# An antibody interface with an Xcc1710-like protein

The target was an Xcc1710-like domain-containing protein from Coxiellaceae, possibly a single domain of it.

Target sequence: MLLTENIGVGNYRIQSYDSKSVLINETLYTSSVVVFPSVLIENWGPKSLEDIKIRHFRSIFSLNPETIILGTGRKFSFLDPEKLELLLQQKIGIECMDTGAACRTYSALNSQGRRVAAALII

The binder was an antibody Fv, with this starting sequence: VH: EVQLVESGGGLVQPGGSLRLSCAASGFTISLQWMHWVRQAPGKGLEWVAAIFPLAGATYYADSVKGRFTISADTSKNTAYLQMNSLRAEDTAVYYCSRFSIYYGLDVWGQGTLVTVSS VL: DIQMTQSPSSLSASVGDRVTITCRASQDIRKFLAWYQQKPGKAPKLLIYSASSLYSGVPSRFSGSRSGTDFTLTISSLQPEDFATYYCQQSKSSQFTFGQGTKVEIK

In silico complex, binder last:
């Protein structure tokens, strides 16, 4: 997992998504990533929704996002209720959708100045 | 106070069209999964469609695909169900509901009756 | 599609009785199961989420449990206001499905 801060350029923007990769600030990513306005977490870890553990959210907690937008891959699915219960205990907002929808949601909210984290399974 | 209010139901002939509205208050629908669920007279609940308004992500039950379109206007805080090519079996009370990822379908409107009859 | 088979379709019971309603999923849905109560002429109300968690404001006489793909709603001591129809519902897939419903009548 690699954390990158965007200094002096502006926000991380999601430019496109084609189910195999996501284009962020002119760079193509083919592994799961977390996109936050000032921070990019490369090689986030999960390759599928089933791979997600609570530990994968810990680096996102430190960003203190308004909410997490979880992109679940090509197909929409929900995060396990047990994992959702743990997030609720941390008072973290989260929404689940397919990764394409997550990219569109991040782009809309980021353009509004909202501090959301897009956690994208690629 | 969180509230959903459906409107637009009525009597329509087979093959006709109706547009249902679901006005939300007490919360903003743009980041919420909004659902339509219907109930034919004397029958059980049947899920119809869902939308995540900000992303425009939509899902439909097989029984309505190609005939119904769920949509939202976030500036009016309102979800819609456009129903085309209506059939007698579409006769039902149509409920709007909010899906909380944590709790499920936790807020429901009062329903609006759609009757499809000659 | 994930089918939810609910039983019985109806039952009659007396105030104070213990009532159980069962729901079987056609495939593994883990804990993606909710229970709803609906009174005549009213919208459904959420009772149980995540198979066994009690929603806010729901009386503690209601409980839910899971054994594999079999789910149970229990009312430990039936009250007059519990006469209603109860539905299970899965959210494992984007195609939500409900059980057929169980009508509970008070004798």
């Amino acid at each position: 997992m690699l954390l990158t801060e965007n200094i002096g350029v502006g926000n991380y923007r999601i430019q496109s998504y084609d189910s195999k990769s996501v284009l962020i600030n002119e760079t193509l990513y083919t592994s799961s990533v977390v996109v936050f306005p000032s921070v990019l977490i490369e090689n986030w870890g999960p390759k599928s929704l089933e791979d997600i553990k609570i530990r994968h959210f810990r680096s996102i907690f430190s960003l203190n996002p308004e909410t997490i937008i979880l992109g679940t891959g090509r197909k929409f699915s929900f995060l396990d209720p047990e994992k959702l219960e743990l997030l609720l205990q941390q008072k973290i907002g989260i929404e689940c959708m397919d990764t394409g929808a997550a990219c569109r949601t991040y782009s809309a909210l980021n353009s509004q100045g909202r501090r959301v984290a897009a956690a994208l399974i690629i | 106070e969180v509230q959903l209010v459906e409107s637009g139901g009525g009597l329509v002939q087979p093959g006709g069209s109706l547009r249902l509205s679901c006005a939300a208050s007490g919360f903003t629908i743009s980041l919420q999964w909004m659902h339509w669920v219907r109930q034919a007279p004397g029958k059980g609940l049947e899920w119809v469609a869902a939308i995540f308004p900000l992303a425009g992500a939509t899902y439909y039950a097989d029984s309505v695909k190609g005939r119904f379109t769920i949509s939202a206007d976030t500036s009016k805080n309102t979800a819609y169900l456009q129903m085309n090519s209506l059939r007698a079996e579409d006769t039902a009370v149509y409920y709007c509901s909010r899906f909380s990822i944590y709790y499920g379908l936790d807020v429901w409107g009062q329903g609006t009756l759609v009757t499809v009859s000659s | 599609d994930i089918q939810m088979t609910q039983s019985p379709s109806s039952l009659s019971a007396s105030v104070g009785d213990r009532v159980t309603i069962t729901c079987r999923a056609s495939q593994d849905i883990r804990k993606f199961l909710a229970w709803y109560q609906q009174k005549p002429g009213k919208a459904p109300k959420l009772l149980i989420y995540s198979a066994s968690s009690l929603y806010s404001g729901v009386p503690s006489r209601f409980s839910g449990s899971r054994s594999g793909t079999d789910f149970t709603l229990t009312i430990s001591s039936l009250q007059p206001e519990d006469f209603a129809t109860y539905y299970c519902q899965q959210s494992k897939s984007s195609q939500f499905t409900f059980g057929q419903g169980t009508k509970v009548e008070i004798k």

The site ran from a loop bearing Phe76, Phe78 and Asp80, through a helical stretch with Pro81, Leu84 and Leu88, to a strand spanning Ile94 to Met97 and a helix carrying Ala101 and Leu109. Binder residues are marked VH or VL, and all others belong to the target. Numbering is sequential along each chain, not by an antibody scheme.

Every structure here was predicted, and every effect reflects a model's assessment of the interface rather than a measurement. Each candidate was built on, and compared with, the best design so far, called the working design.

## The loop from Phe76 to Asp80

The first candidate was VH p.Phe99His, in CDR-H3, where the phenylalanine had packed against target Phe78. It ranked better and became the working design. Histidine kept that contact, so the contacts alone did not explain the gain, though a smaller, more polar ring may have fitted more comfortably.

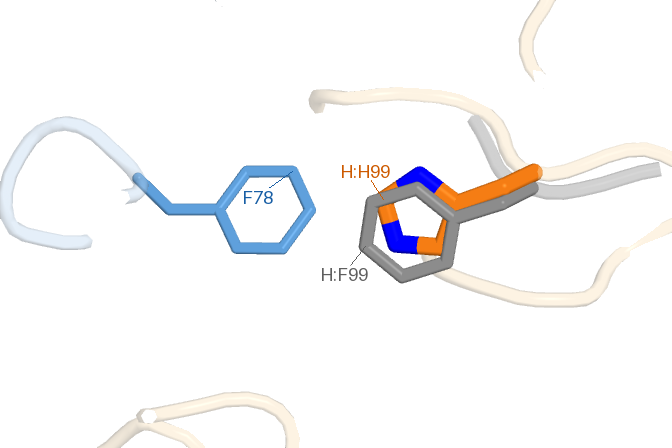
VH p.Phe99His beside target Phe78, with the old side chain gray, the new one orange and target residues blue. Each close-up shows one of several predicted models, with close polar atoms joined by dashes; the text counts only contacts that most of the models share.

Next came VH p.Tyr59His/p.His99Phe/p.Leu105Phe. VH Tyr59 had rested on Phe76 and hydrogen-bonded to Asp98, VH His99 had met Phe78, and VH Leu105 had no steady target contact. The combination scored below the working design. VH His59 only grazed Phe76 and lost the hydrogen bond, VH Phe99 met Phe78, and VH Phe105 stayed off the target. VH Ile101 also lost Glu95. Undoing the earlier gain at VH 99 plausibly contributed.

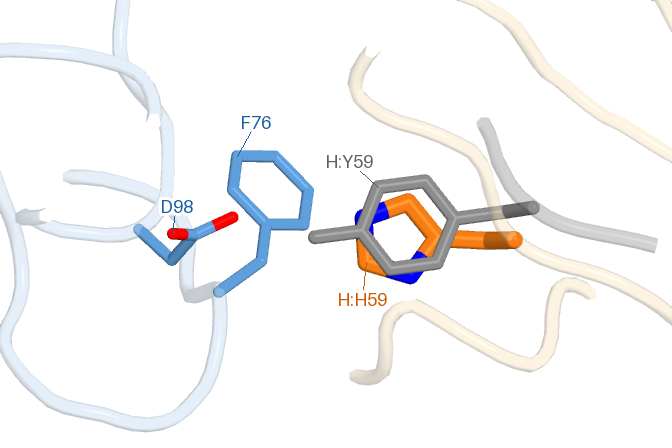
VH p.Tyr59His with target Phe76 and Asp98.

VH p.Tyr59Val was then paired with VL p.Arg30Ile/p.Phe32Ile. Besides the tyrosine's contacts with Phe76 and Asp98, this involved VL Arg30's salt bridge to Asp80 and VL Phe32's packing along Phe78 to Pro81. These mutations were expected to reduce affinity. VH Val59 made no steady contact, VL Ile30 scarcely reached Asp80, and VL Ile32 kept only Phe78 and Pro81, although VL Phe96 picked up Phe76. Losing both a charge pair and the ring at VH 59 may have been costly.

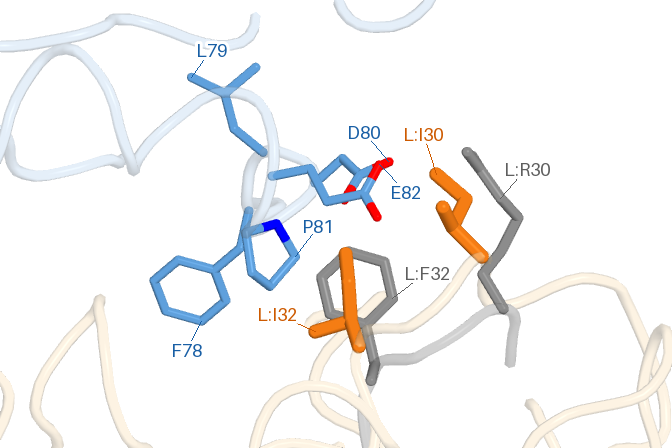
VL p.Arg30Ile/p.Phe32Ile with target Phe78, Leu79, Asp80, Pro81 and Glu82.

Another candidate joined VH p.Tyr59His to VL p.Lys31Gly/p.Phe32Ala. VH Tyr59 and VL Phe32 had the contacts just described, while VL Lys31 lay against Pro81 and formed a salt bridge with Glu82. The set was computed to be favorable, and all three mutations were carried forward. VH His59 packed on Phe76, VL Gly31 merely brushed Pro81, and VL Ala32 retained Pro81 alone. A new salt bridge appeared between VL Lys92 and Asp80. Trimming CDR-L1 may have made room for that pairing, but no single mutation could be credited.

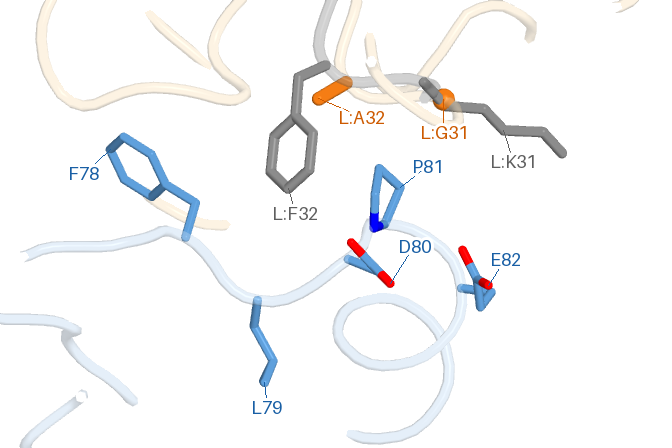
VL p.Lys31Gly/p.Phe32Ala with target Phe78, Leu79, Asp80, Pro81 and Glu82.

## The central strand and the Leu84 patch

VH p.Ile101Arg was combined with VL p.Gly31Glu/p.Lys92Tyr. VH Ile101 had nestled against Leu84, Ile94, Glu95 and Cys96, VL Gly31 had skimmed Pro81, and VL Lys92 had paired with Asp80. This candidate ranked far worse, and no reliable binding arrangement emerged. Arginine in a largely nonpolar patch, glutamate near the acidic Asp80 and Glu82, and removal of a salt bridge were all plausible causes.

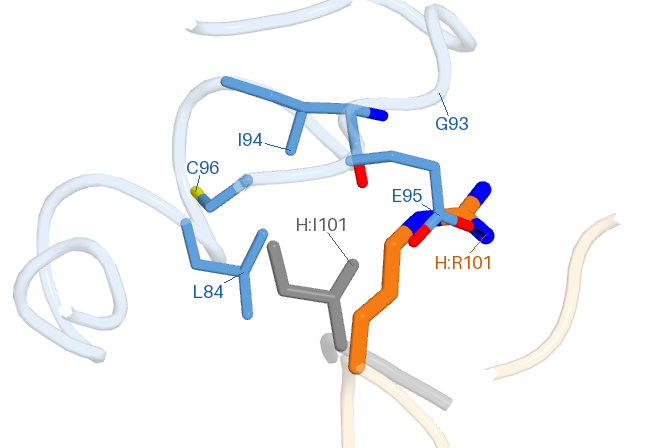
VH p.Ile101Arg with target Leu84, Gly93, Ile94, Glu95 and Cys96.

In VH p.Leu31Asn/p.Phe52Arg/p.His99Phe, the outgoing leucine had touched Leu109, the phenylalanine Glu95 and Met97, and the histidine Phe78. A large reduction in affinity was predicted. The model could not place the antibody with confidence, leaving no new contacts to interpret. Polar replacements for two hydrophobic residues probably undermined packing, on top of the reversion at VH 99.

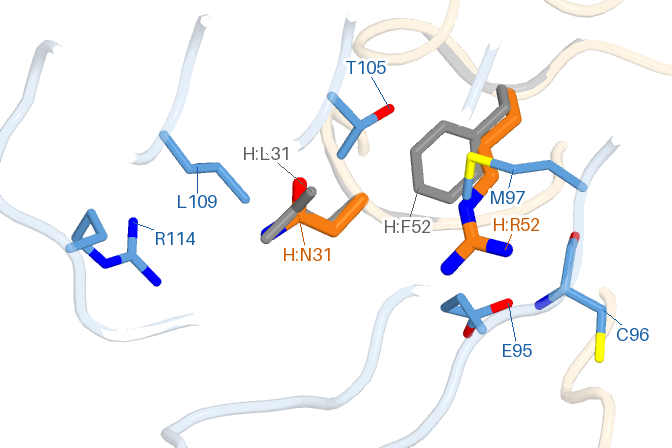
VH p.Leu31Asn/p.Phe52Arg, laid onto the working design's pose, with target Glu95, Cys96, Met97, Thr105, Leu109 and Arg114.

VH p.Tyr102Phe removed just a hydroxyl group. The tyrosine had packed among Leu84, Leu87, Leu88 and Ile94 and hydrogen-bonded to the backbone of Ile92. The candidate scored below the working design. Phenylalanine preserved the packing but lost the hydrogen bond, while Pro81 traded its contact with VL Ala32 for one with VL Ser50. The hydroxyl probably mattered because it anchored the ring to a polar backbone group beside the hydrophobic patch.

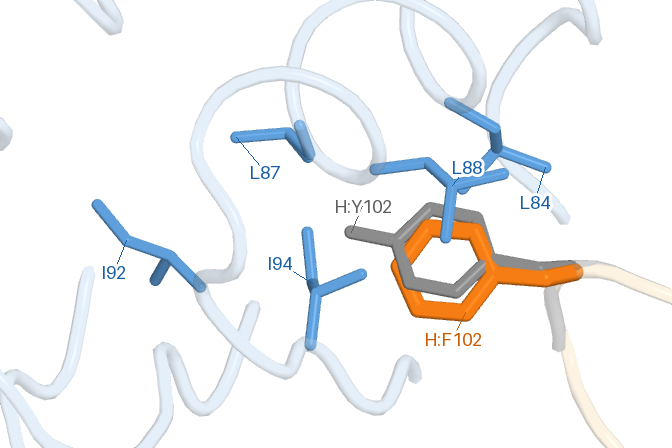
VH p.Tyr102Phe with target Leu84, Leu87, Leu88, Ile92 and Ile94.

## Around Phe76, Leu109 and Leu88

VL p.Ser94Thr added a methyl group to a CDR-L3 residue that lay against Phe76. The ranking was essentially unchanged, and the serine was retained. Threonine still met Phe76, while VH His99 lost its contact with Phe78. The extra methyl apparently fitted without bringing any net benefit.

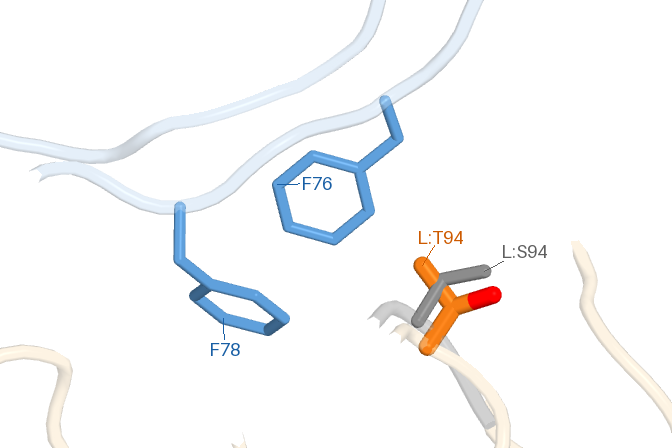
VL p.Ser94Thr with target Phe76 and Phe78.

With VH p.Leu31Ile, the leucine touching target Leu109 gave way to its isomer. This was computed to be about neutral and was not adopted. Isoleucine made the same contact, suggesting that either hydrophobic shape could serve here.

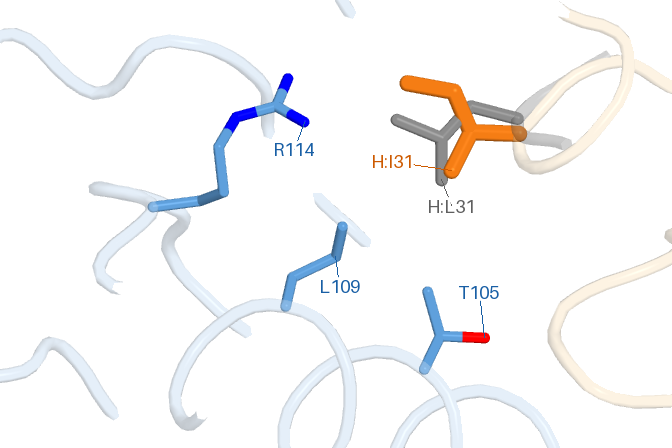
VH p.Leu31Ile with target Thr105, Leu109 and Arg114.

VH p.Tyr103Ala cut back a CDR-H3 ring that had leaned on Leu88. It scored far below the working design. Alanine had no steady target contact, VH Ile101 lost Glu95, and Pro81 again switched from VL Ala32 to VL Ser50. These wider shifts suggested that the tyrosine helped position the neighboring loops as well as covering Leu88.

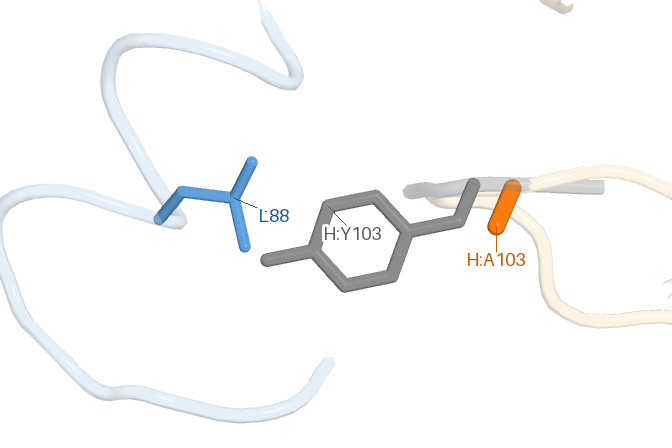
VH p.Tyr103Ala with target Leu88.

VL p.Ser94Pro returned to the serine beside Phe76. This mutation was expected to enhance affinity, and it entered the working design. Proline packed against both Phe76 and Phe78. Its nonpolar ring likely suited the aromatic pair, which threonine had not spanned, and its restricted backbone may have steadied CDR-L3.

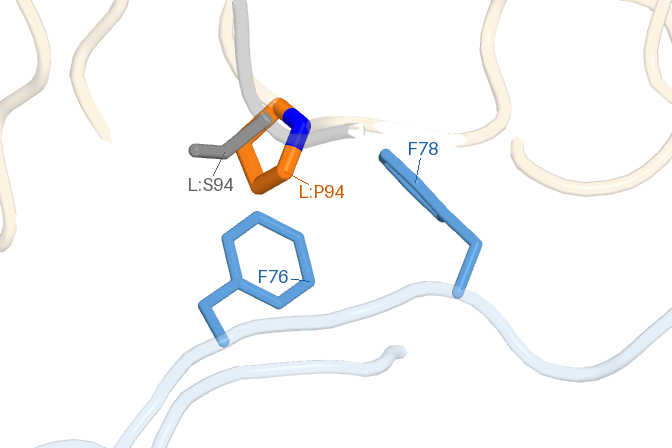
VL p.Ser94Pro with target Phe76 and Phe78.

## The helix from Ala101 to Leu109

VH p.Leu54Ile/p.Ala55Ser was tried with VL p.Lys92Ser. VH Leu54 had covered Ala108 and Leu109, VH Ala55 had sat against Ala101 with its backbone hydrogen-bonded to Arg104, and VL Lys92 had paired with Asp80. Together they were computed to be strongly unfavorable. VH Ile54 kept only Leu109, VH Ser55 packed against and hydrogen-bonded to Thr105 instead, and VL Ser92 just skirted Phe76 to Phe78. VL Arg30 gained a hydrogen bond to the Phe78 backbone but lost a salt bridge with Glu82. VH Trp33 also lost Met97, and VL Ala32 lost Pro81. The fit seemed disturbed at both ends of the site.

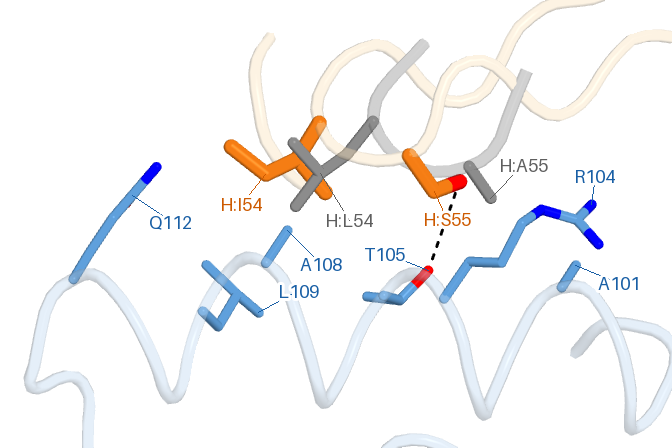
VH p.Leu54Ile/p.Ala55Ser with target Ala101, Arg104, Thr105, Ala108, Leu109 and Gln112.

VH p.Ala55Leu, on its own, enlarged the residue that met Ala101 and Arg104. It ranked far worse, with no dependable model of the complex. CDR-H2 probably approached this helix too closely to accommodate much more than a methyl group.

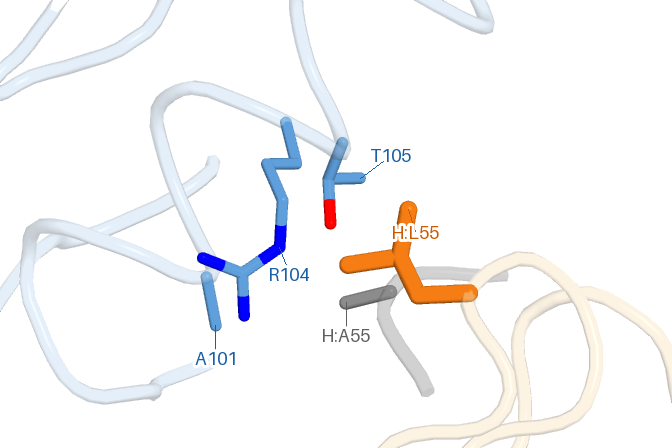
VH p.Ala55Leu with target Ala101, Arg104 and Thr105.

## Contacts shared among the CDR loops

One candidate coupled VH p.Tyr103Leu with VL p.Ser50Gly/p.Ser53Tyr. VH Tyr103 had rested on Leu88, while VL Ser50 and VL Ser53 had only brushed Pro81 and Glu85, respectively. Predicted affinity fell sharply. VH Leu103 made no steady contact, VL Gly50 stayed marginal, and VL Tyr53 packed on Glu85. Elsewhere, VH Ile101 gained Phe78 and VL Lys92 gained a backbone hydrogen bond with Ser77, but VL Arg30 lost its pairing with Glu82. Given the earlier alanine result, losing the VH 103 ring was the leading suspect.

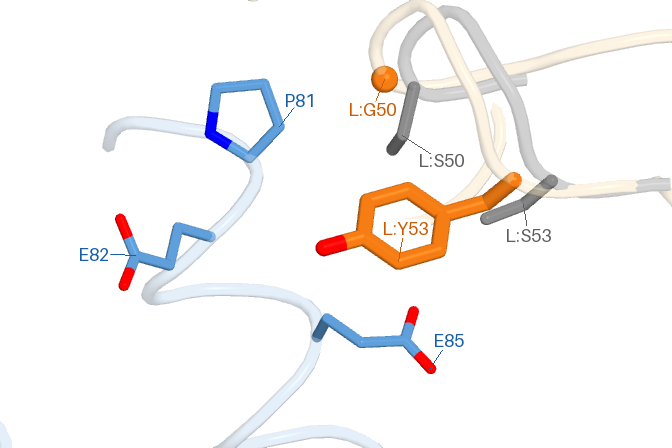
VL p.Ser50Gly/p.Ser53Tyr with target Pro81, Glu82 and Glu85.

VH p.Leu31Thr/p.Ala55Asp/p.His99Phe replaced the partners of Leu109, of Ala101 and Arg104, and of Phe78. The result scored far below the working design. The antibody was modelled in a different pose, with VH Thr31 on target Phe61, VH Asp55 against target Ile54 and paired with Arg58, and VH Phe99 on target Met1. That new salt bridge belonged to a poorer arrangement. A charged side chain at the seemingly tight VH 55 position may have helped displace the original one.

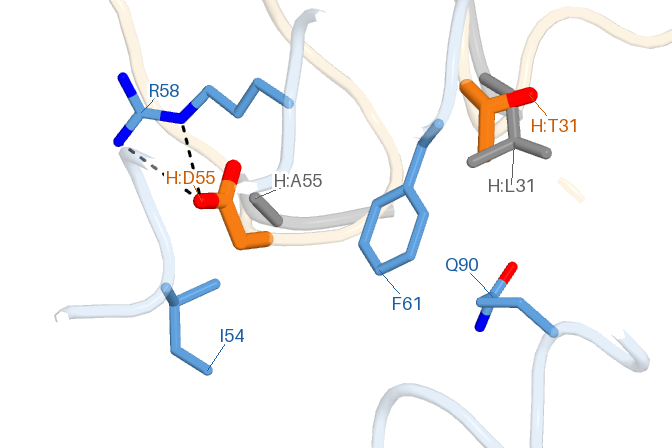
VH p.Leu31Thr/p.Ala55Asp, with the earlier binder laid onto the candidate's pose, beside target Ile54, Arg58, Phe61 and Gln90.

VH p.Tyr102Val shortened the residue that had spanned Leu84, Leu87, Leu88 and Ile94 and bonded to the Ile92 backbone. It was expected to reduce affinity greatly. Valine reached only Leu88, and VH Tyr103 lost its own contact there. Since phenylalanine had cost less, both the ring's packing and the hydroxyl's hydrogen bond appeared to contribute.

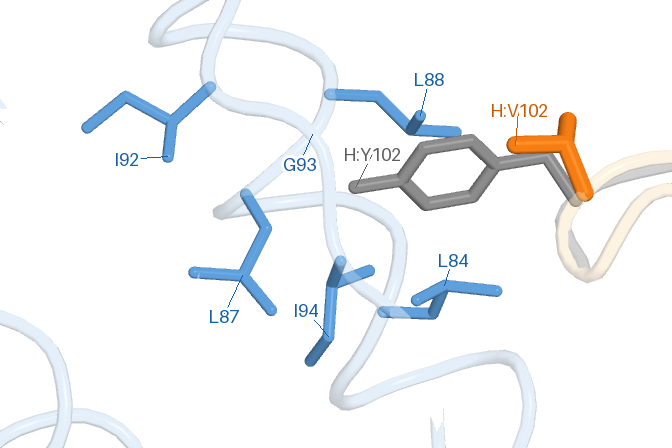
VH p.Tyr102Val with target Leu84, Leu87, Leu88, Ile92, Gly93 and Ile94.

## The whole interface

The best design carried VH p.Tyr59His/p.Phe99His and VL p.Lys31Gly/p.Phe32Ala/p.Ser94Pro. It ranked far better than the start, with a confidently predicted interface.

Final sequence: VH: EVQLVESGGGLVQPGGSLRLSCAASGFTISLQWMHWVRQAPGKGLEWVAAIFPLAGATHYADSVKGRFTISADTSKNTAYLQMNSLRAEDTAVYYCSRHSIYYGLDVWGQGTLVTVSS VL: DIQMTQSPSSLSASVGDRVTITCRASQDIRGALAWYQQKPGKAPKLLIYSASSLYSGVPSRFSGSRSGTDFTLTISSLQPEDFATYYCQQSKSPQFTFGQGTKVEIK

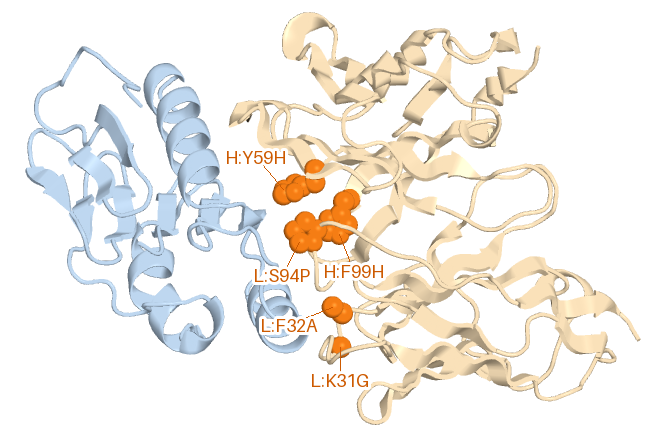
The final complex, with the target pale blue, the binder pale orange and side chains that differ from the start as orange spheres.

The predictions favored a hydrophobic core anchored by backbone hydrogen bonds. Tyrosines at VH 102 and VH 103 had the clearest support, covering the patch around Leu88. VH Ile101, VH Phe52 and VH Trp33 packed along the strand, with the tryptophan bonded to the Cys96 backbone, though none was tested alone. The Ala101 helix suited a small alanine at VH 55, alongside VH Leu54 and either leucine or isoleucine at VH 31.

At the Phe76 and Phe78 pair, the predictions preferred compact rings: histidine at VH 99 and proline at VL 94. VH His59 and small residues at VL 31 and VL 32 were favored as a group, with VL Arg30 and VL Lys92 supplying positive charge to the acidic edge at Asp80.

The changes to avoid, on this evidence, were replacing either core tyrosine and adding bulk at VH 55. Less certainly, because they were tried only in combinations, the predictions also disfavored putting charges into the hydrophobic contacts and removing the basic partners of Asp80.